Substitutions in an antibody Fv against a 4Fe-4S ferredoxin-type protein

The target is a 4Fe-4S ferredoxin-type domain-containing protein from Candidatus Schekmanbacteria.

Target sequence: MEAIPVKQTQIAILEDNCVGCGECVKYCPMSVFEVVNRKAVPIDQDICLECGTCIRNCPEKAIRIAGLDEEGITIKEQSHITH

Starting Fv, numbered sequentially along each chain: VH: QVQLPESGPRLVKPSETLSLTCSVSGESSLIRRYNLTWIRQHPGKGLEWIGNIIGKRYPNYSPSLKTRLTISIDTSKNQFYLRLNSATAADTAVYYCARKGGRSRRKRRHYYWTAVWGQGTTVTVSS VL: DIVMTQSPLSLPVTPGEPASISCRSSQSLVVYNGYNFIDWYLQKPGQSPQLLIYLDSFRASGVPDRFSGSGSGTYFTLKISRVEAEDVGVYYCMQKLYIPHTFGQGTKVEIK

Predicted complex (target, then binder):
Amino acid sequence: MEAIPVKQTQIAILEDNCVGCGECVKYCPMSVFEVVNRKAVPIDQDICLECGTCIRNCPEKAIRIAGLDEEGITIKEQSHITH
Amino acid sequence: QVQLPESGPRLVKPSETLSLTCSVSGESSLIRRYNLTWIRQHPGKGLEWIGNIIGKRYPNYSPSLKTRLTISIDTSKNQFYLRLNSATAADTAVYYCARKGGRSRRKRRHYYWTAVWGQGTTVTVSS
Amino acid sequence: DIVMTQSPLSLPVTPGEPASISCRSSQSLVVYNGYNFIDWYLQKPGQSPQLLIYLDSFRASGVPDRFSGSGSGTYFTLKISRVEAEDVGVYYCMQKLYIPHTFGQGTKVEIK
């Protein structure tokens, strides 16, 4: 058990909301984000562990992650859809 | 092999600014995508996280040091810096820099979290 | 700030015997998908710290199989199945879910 399996987490940035403040970069424990041209960009989605920290710390509520609600908490009914 | 030598003055007078440089060398040394961290260790004590910088421009600071602390980066030199204003004797410690994160070229199927630490440099704040 | 409390603070060992170090956090470090955001470090005498275990149970590259981590929520354990003389030093847990990142006090492992 030397490594975490990589999978592609689906992260969406609501660009109309995002102001490029960099809070998601600061708080993501897996360093998934970068700010490019004043917008957040998920540059490393395959290492995201879906902790929801970026959603909760985004002051403009600009981040969505498939399977997580607007508070960054797992949506159990939707998690069963993926088998 | 990646190395992170720390450099800067070893003796700092009270009220002066403590300034350290961490130089990242070896491998590709692409530091802009890593968590670049400063940690210190007071004499005979444990480790204290003091701050980091991620993605070139996004520092985090320990709340106890935030008003005196600046962490910055120069990606063209592969260096990042610690600046702690208004030093006191309580700032006497071994200062470590570290590169933390998982950007590894062998990661298509598996992710590794890595952490490489410098050798540490002792800073004494004394008259 | 999240307080990390290690036990024991001093752990004398005999080579070949198992060792166990616990770390308790003042808040949960588990996320909804089951990962625990805690790392373990070893600082050997006269050296800088080195990463042993990340995210509770994953060994860093080059770390021997005798090291293992486990835990849940607020309670975490580092185990050494058979201590070797080279394993002496101070062991630290560290949480990385909340800013500021915080370390435990350290556990000094030494040969008795």

All structures and binding effects described here are computed, not measured.

Round 1. The sequence containing VH Y58R + VL Y32H + VL L55F is predicted to bind more loosely than the starting design, our first reference. In that reference, VH Y58 rests on target G22, V25 and V35, VL Y32 on target I73 and T74, and VL L55 on target I4 and L49. The variant cannot be placed reliably, so contacts offer no explanation, though arginine may suit the valine patch poorly.

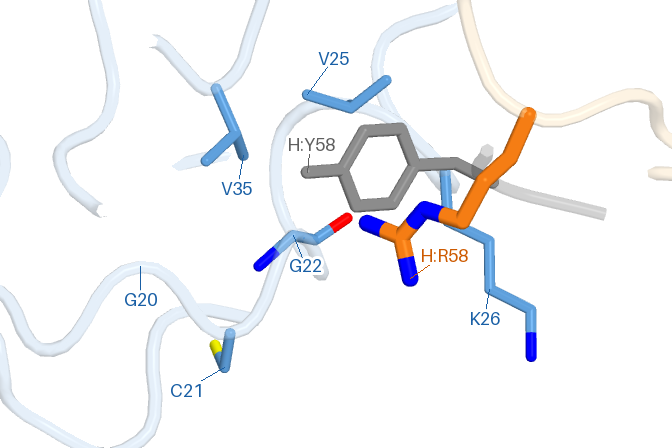
VH Y58R near target G22, V25 and V35, with the old side chain gray, the new one orange and target residues blue. Only one of the repeated predictions is pictured each time, with dashes for its possible hydrogen bonds; the discussion ignores those that don't recur across predictions.

Round 2. With VH R33M + VH Y58M introduced, predicted affinity falls sharply. VH R33 only grazes target E34 and I43 in the reference, and the variant's pose is again uncertain. Losing a positive charge near that glutamate, or the ring at VH 58, could be responsible.

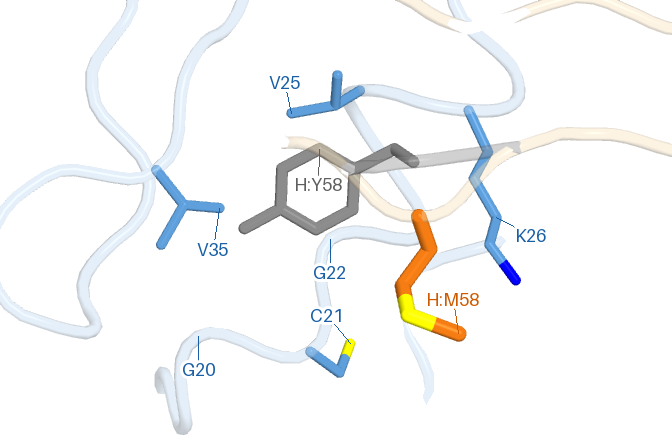
VH Y58M, laid onto the earlier design's pose, near target G22, V25 and V35.

Round 3. VH I54F + VH S104R, compared with the reference, produces tighter predicted binding. VH I54 touches only target V25, whereas phenylalanine also reaches S31 and I43. In CDR-H3, VH S104 has no steady partner, but arginine forms salt bridges with target D44 and D46. VH R32 also gains a bridge to target E34. Charge pairing plausibly helps, although neither substitution is tested alone. This variant becomes the reference.

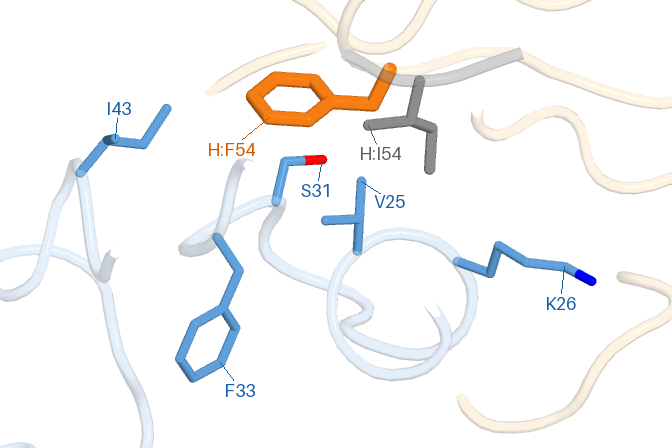
VH I54F beside target V25, S31 and I43.

Round 4. Next to the reference, the VH G102H variant is predicted to bind far better. Glycine makes no lasting contact, while histidine hydrogen-bonds to target D44 and lies against D44 and I47. This single CDR-H3 substitution probably fills unused space with a ring suited to both polar and nonpolar neighbors. It is carried forward.

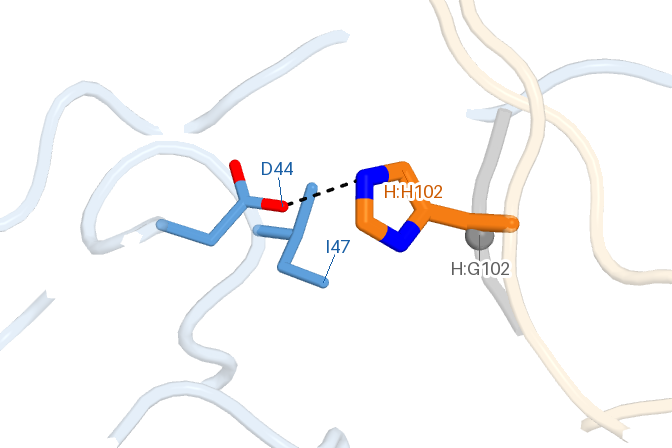
VH G102H beside target D44 and I47.

Round 5. Predicted affinity for VH Y111F + VH Y112P + VL F37L is severely compromised. VH 111 keeps its backbone hydrogen bond to target I4 but stops packing against I4, M30 and I47. VH 112 loses target M1, and the smaller VL L37 loses target M30 and C51. Thinner hydrophobic packing is a likely cause, and the reference stays.

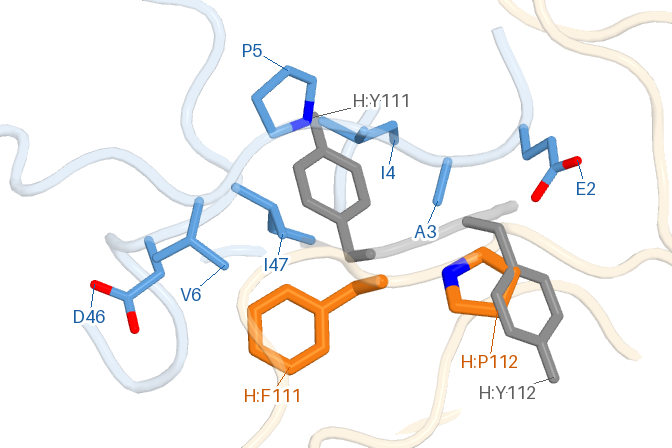
VH Y111F + VH Y112P near target A3, I4, V6 and I47.

Round 6. The sequence containing VH Y58F is predicted to bind about as tightly as the reference. Removing the hydroxyl costs a hydrogen bond to the backbone of target G20, but the ring still covers C21, G22, V25 and V35 and adds K26. The hydroxyl therefore seems dispensable. A tie leaves the reference unchanged.

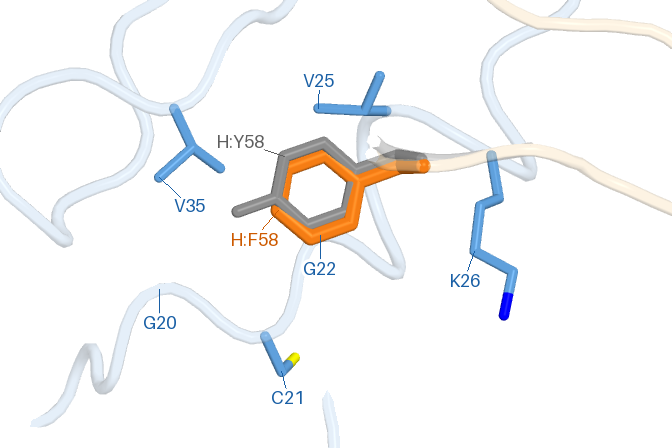
VH Y58F near target G20, V25, K26 and V35.

Round 7. With VL S57I + VL F58Y introduced, computed affinity holds roughly steady. Either side chain at VL 57 merely brushes target E2, and either ring at VL 58 lies against target E2 and I4. These CDR-L2 substitutions find no new partners and are set aside.

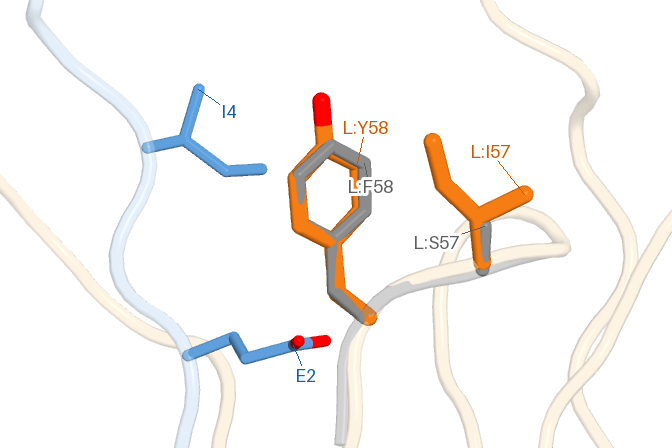
VL S57I + VL F58Y beside target E2 and I4.

Round 8. VH Y58H + VL V31S + VL Y32E produces predicted binding about equivalent to the reference. Histidine keeps a ring on target G22, V25 and V35, though contacts with G20 and C21 go. VL 31 still touches target C51, VL 32 shifts from target T74 and K76 to I73 and T74, and VL N33 gains a hydrogen bond to the backbone of target L49. Gains and losses may cancel, and the reference stands.

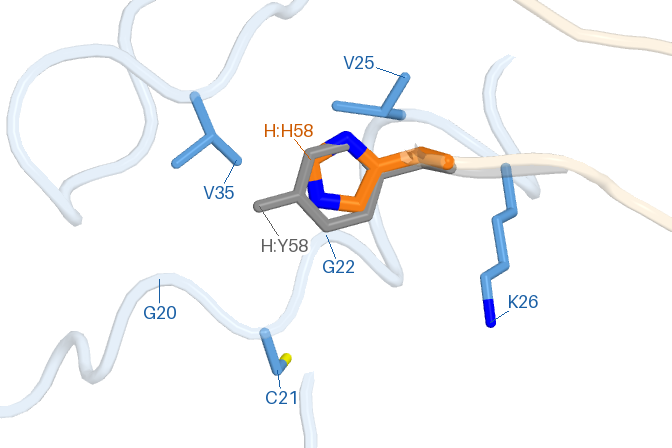
VH Y58H near target G22, V25 and V35.

Round 9. Next to the reference, the VH Y111F + VL Y32R + VL F58Y variant is predicted to bind better. Both aromatic swaps preserve their contacts, with VH F111 against target I4, V6, M30 and I47. VL 32, formerly on target T74 and K76, now touches G67, L68 and T74 and forms a salt bridge with E50. Arginine makes the most visible change, but its contribution is not isolated. All three substitutions enter the reference.

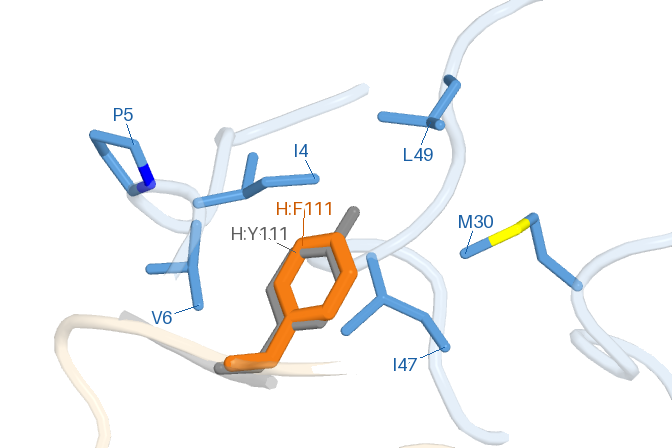
VH Y111F among target I4, V6, M30 and I47.

Round 10. Predicted affinity for VH Y58D + VL V31I + VL L55E is greatly reduced. In the reference, VH Y58 covers the patch around target V25, VL V31 meets target C51, and VL L55 meets target L49. No dependable pose emerges for the variant, but placing two carboxylates against nonpolar surfaces is probably costly. The variant is dropped.

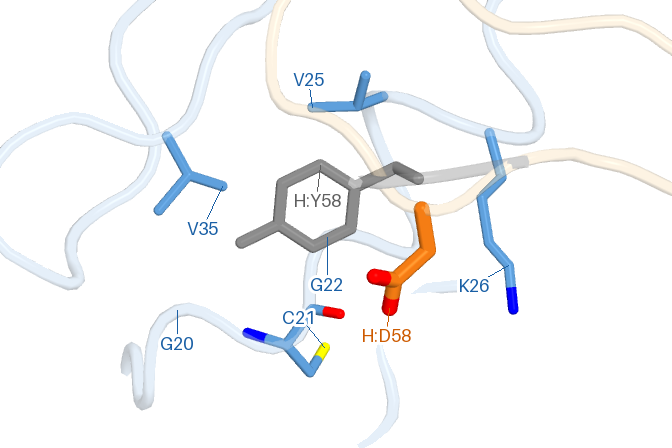
VH Y58D, laid onto the earlier design's pose, near target C21, G22, V25 and V35.

Round 11. The sequence containing VH R33N + VL R32P is predicted to bind more loosely. VH R33 by now bridges to target E34 and rests on I43, both of which asparagine hardly reaches. Proline at VL 32 keeps only target T74, giving up E50, G67 and L68. Losing two salt bridges together may explain the decline, as may proline's constraint on the loop. Both arginines stay.

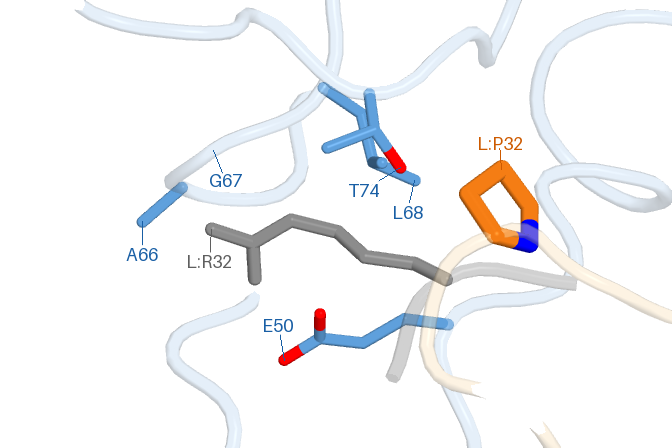
VL R32P near target E50, G67, L68 and T74.

Round 12. With VH F54I + VL V31T introduced, modelled affinity stays about level. VH 54 keeps target V25 but loses S31 and I43. Threonine at VL 31 retains target C51, adds L49 and E50, and hydrogen-bonds to the L49 backbone. Either the changes offset each other or VH F54 contributes little. Neither substitution is kept.

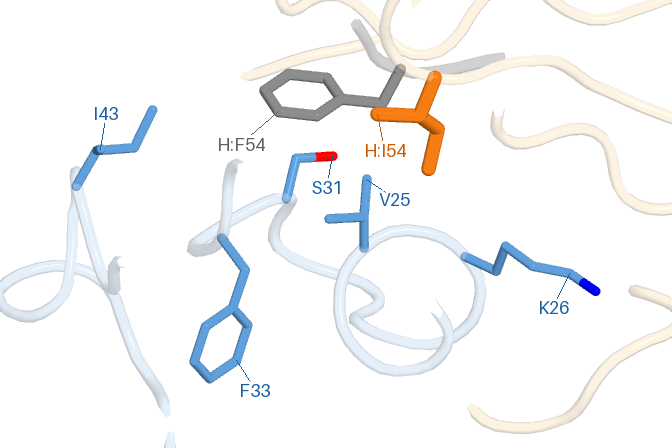
VH F54I beside target V25, S31 and I43.

Round 13. VH R109F + VH F111V + VL R59K, compared with the reference, produces looser predicted binding. VH 109 and VH 111 keep their backbone hydrogen bonds to target V6 and I4, and VL K59 preserves the salt bridge to target E2. Valine at VH 111, however, no longer packs against target I4 or M30, which suggests that side-chain size matters here. The reference is retained.

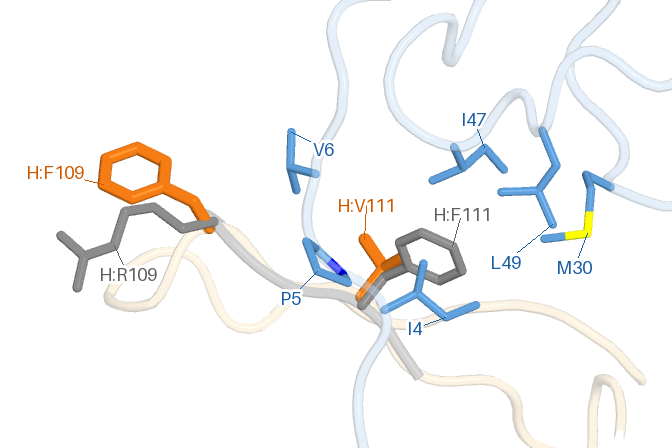
VH R109F + VH F111V near target I4, V6, M30 and I47.

Round 14. Next to the reference, the VH H110M variant is predicted to bind about equally well. Methionine lies along target A3, I4 and P5 just as histidine does. New contacts from VH F111 to target P5 and from VL Y35 to target K7 bring no evident benefit, so histidine stays.

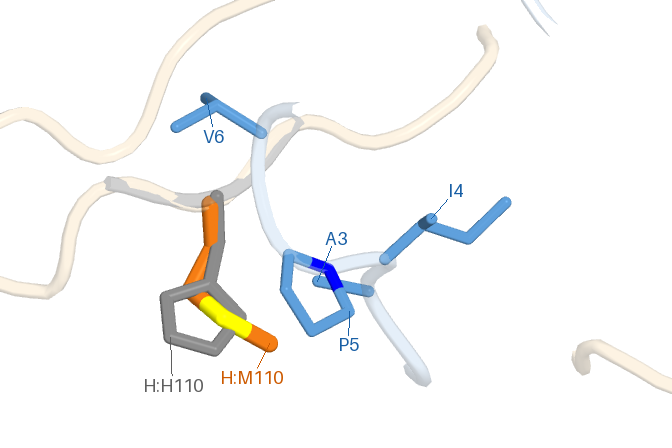
VH H110M along target A3, I4 and P5.

Round 15. Predicted affinity for VH F54L + VH H110M + VL R32H is essentially unaltered. Leucine holds target V25 and S31 but loses I43, and methionine keeps the contacts of VH H110. VL H32 touches only target T74, losing the E50 salt bridge, while VH R33 gains one with target D44. The lost bridge thus appears either modest in value or replaceable. The reference does not change.

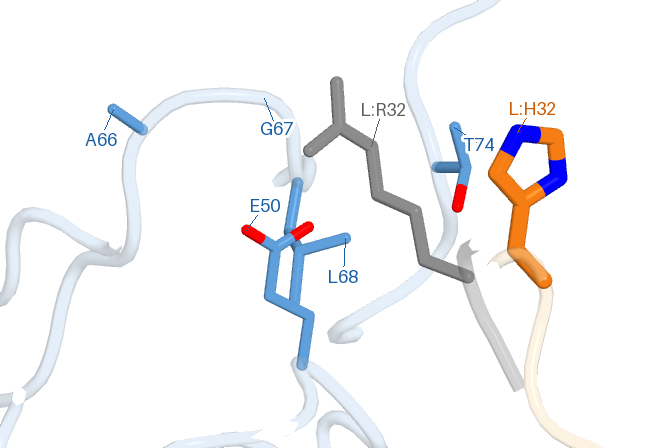
VL R32H near target E50, G67, L68 and T74.

Round 16. The sequence containing VL R32H + VL Y54M + VL L55F is predicted to bind less tightly. Framework residue VL Y54 hydrogen-bonds to the backbone of target E2 and rests on I4, whereas methionine only skims M1 and E2. VL H32 trades the salt bridge to target E50 for a hydrogen bond, and VL F55 adds target I4 and M30 to L49. Since VL R32H is tolerated in round 15, the lost tyrosine or crowding by phenylalanine seems the likelier cause. None is adopted.

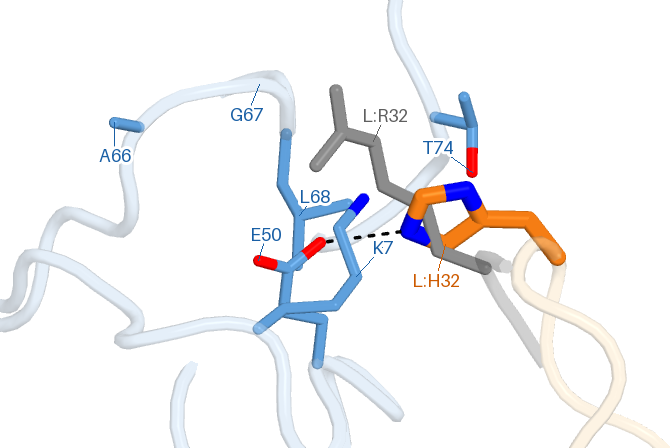
VL R32H near target K7, E50 and T74.

Round 17. With VH N60E + VL Y58G + VL S61G introduced, predicted affinity drops steeply. VH 60 still touches target K26 but loses its hydrogen bond to that backbone, consistent with glutamate lacking asparagine's donor group. VL G58 gives up target E2 and I4, and VL G61 scarcely reaches target M1. The glycines may also loosen CDR-L2, and the variant is discarded.

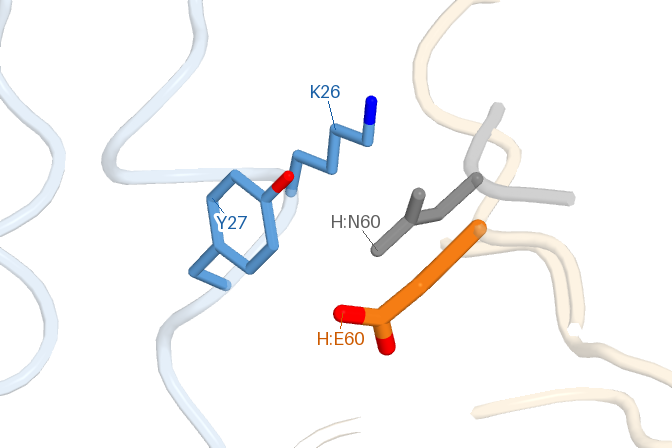
VH N60E beside target K26 and Y27.

The best design is the reference from round 9, which is predicted to bind far better than the start. It carries VH I54F + VH G102H + VH S104R + VH Y111F + VL Y32R + VL F58Y.

Final sequence: VH: QVQLPESGPRLVKPSETLSLTCSVSGESSLIRRYNLTWIRQHPGKGLEWIGNIFGKRYPNYSPSLKTRLTISIDTSKNQFYLRLNSATAADTAVYYCARKGHRRRRKRRHFYWTAVWGQGTTVTVSS VL: DIVMTQSPLSLPVTPGEPASISCRSSQSLVVRNGYNFIDWYLQKPGQSPQLLIYLDSYRASGVPDRFSGSGSGTYFTLKISRVEAEDVGVYYCMQKLYIPHTFGQGTKVEIK

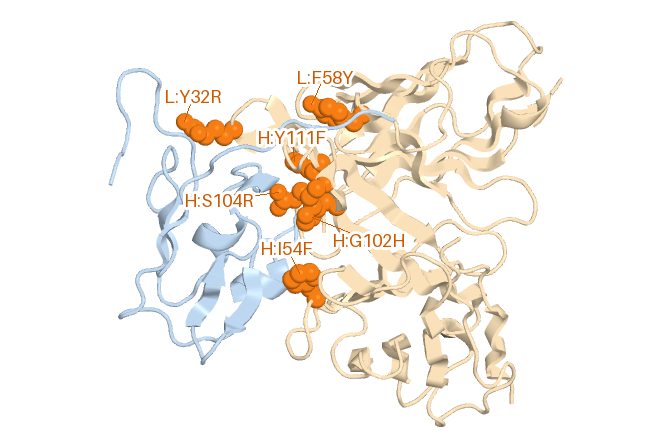
The final complex, with the target pale blue, the binder pale orange and side chains that differ from the start as orange spheres.

Against this target, the predictions favor a CDR-H3 that reaches target D44, D46 and I47. Histidine at VH 102 is the one gain traced to a single substitution. Arginines at VH 104, VH 33 and VL 32 complement the target's acidic side chains, although their separate contributions are uncertain.

The predictions also favor large aromatic residues at VH 111 and VL 37 over the hydrophobic surface around target I4, M30 and L49. VH 58 appears to want a ring against target V25 and V35, with tyrosine, phenylalanine and histidine all tolerated. VL Y54, an aromatic at VL 58, VL L55 and the hydrogen-bonding VH N60 look worth preserving, while VH 54 and VH 110 allow some variety. Changes to avoid, all inferred from combined substitutions, are charges on the nonpolar patches, smaller replacements for the central rings, and proline or glycine at contacting loop positions.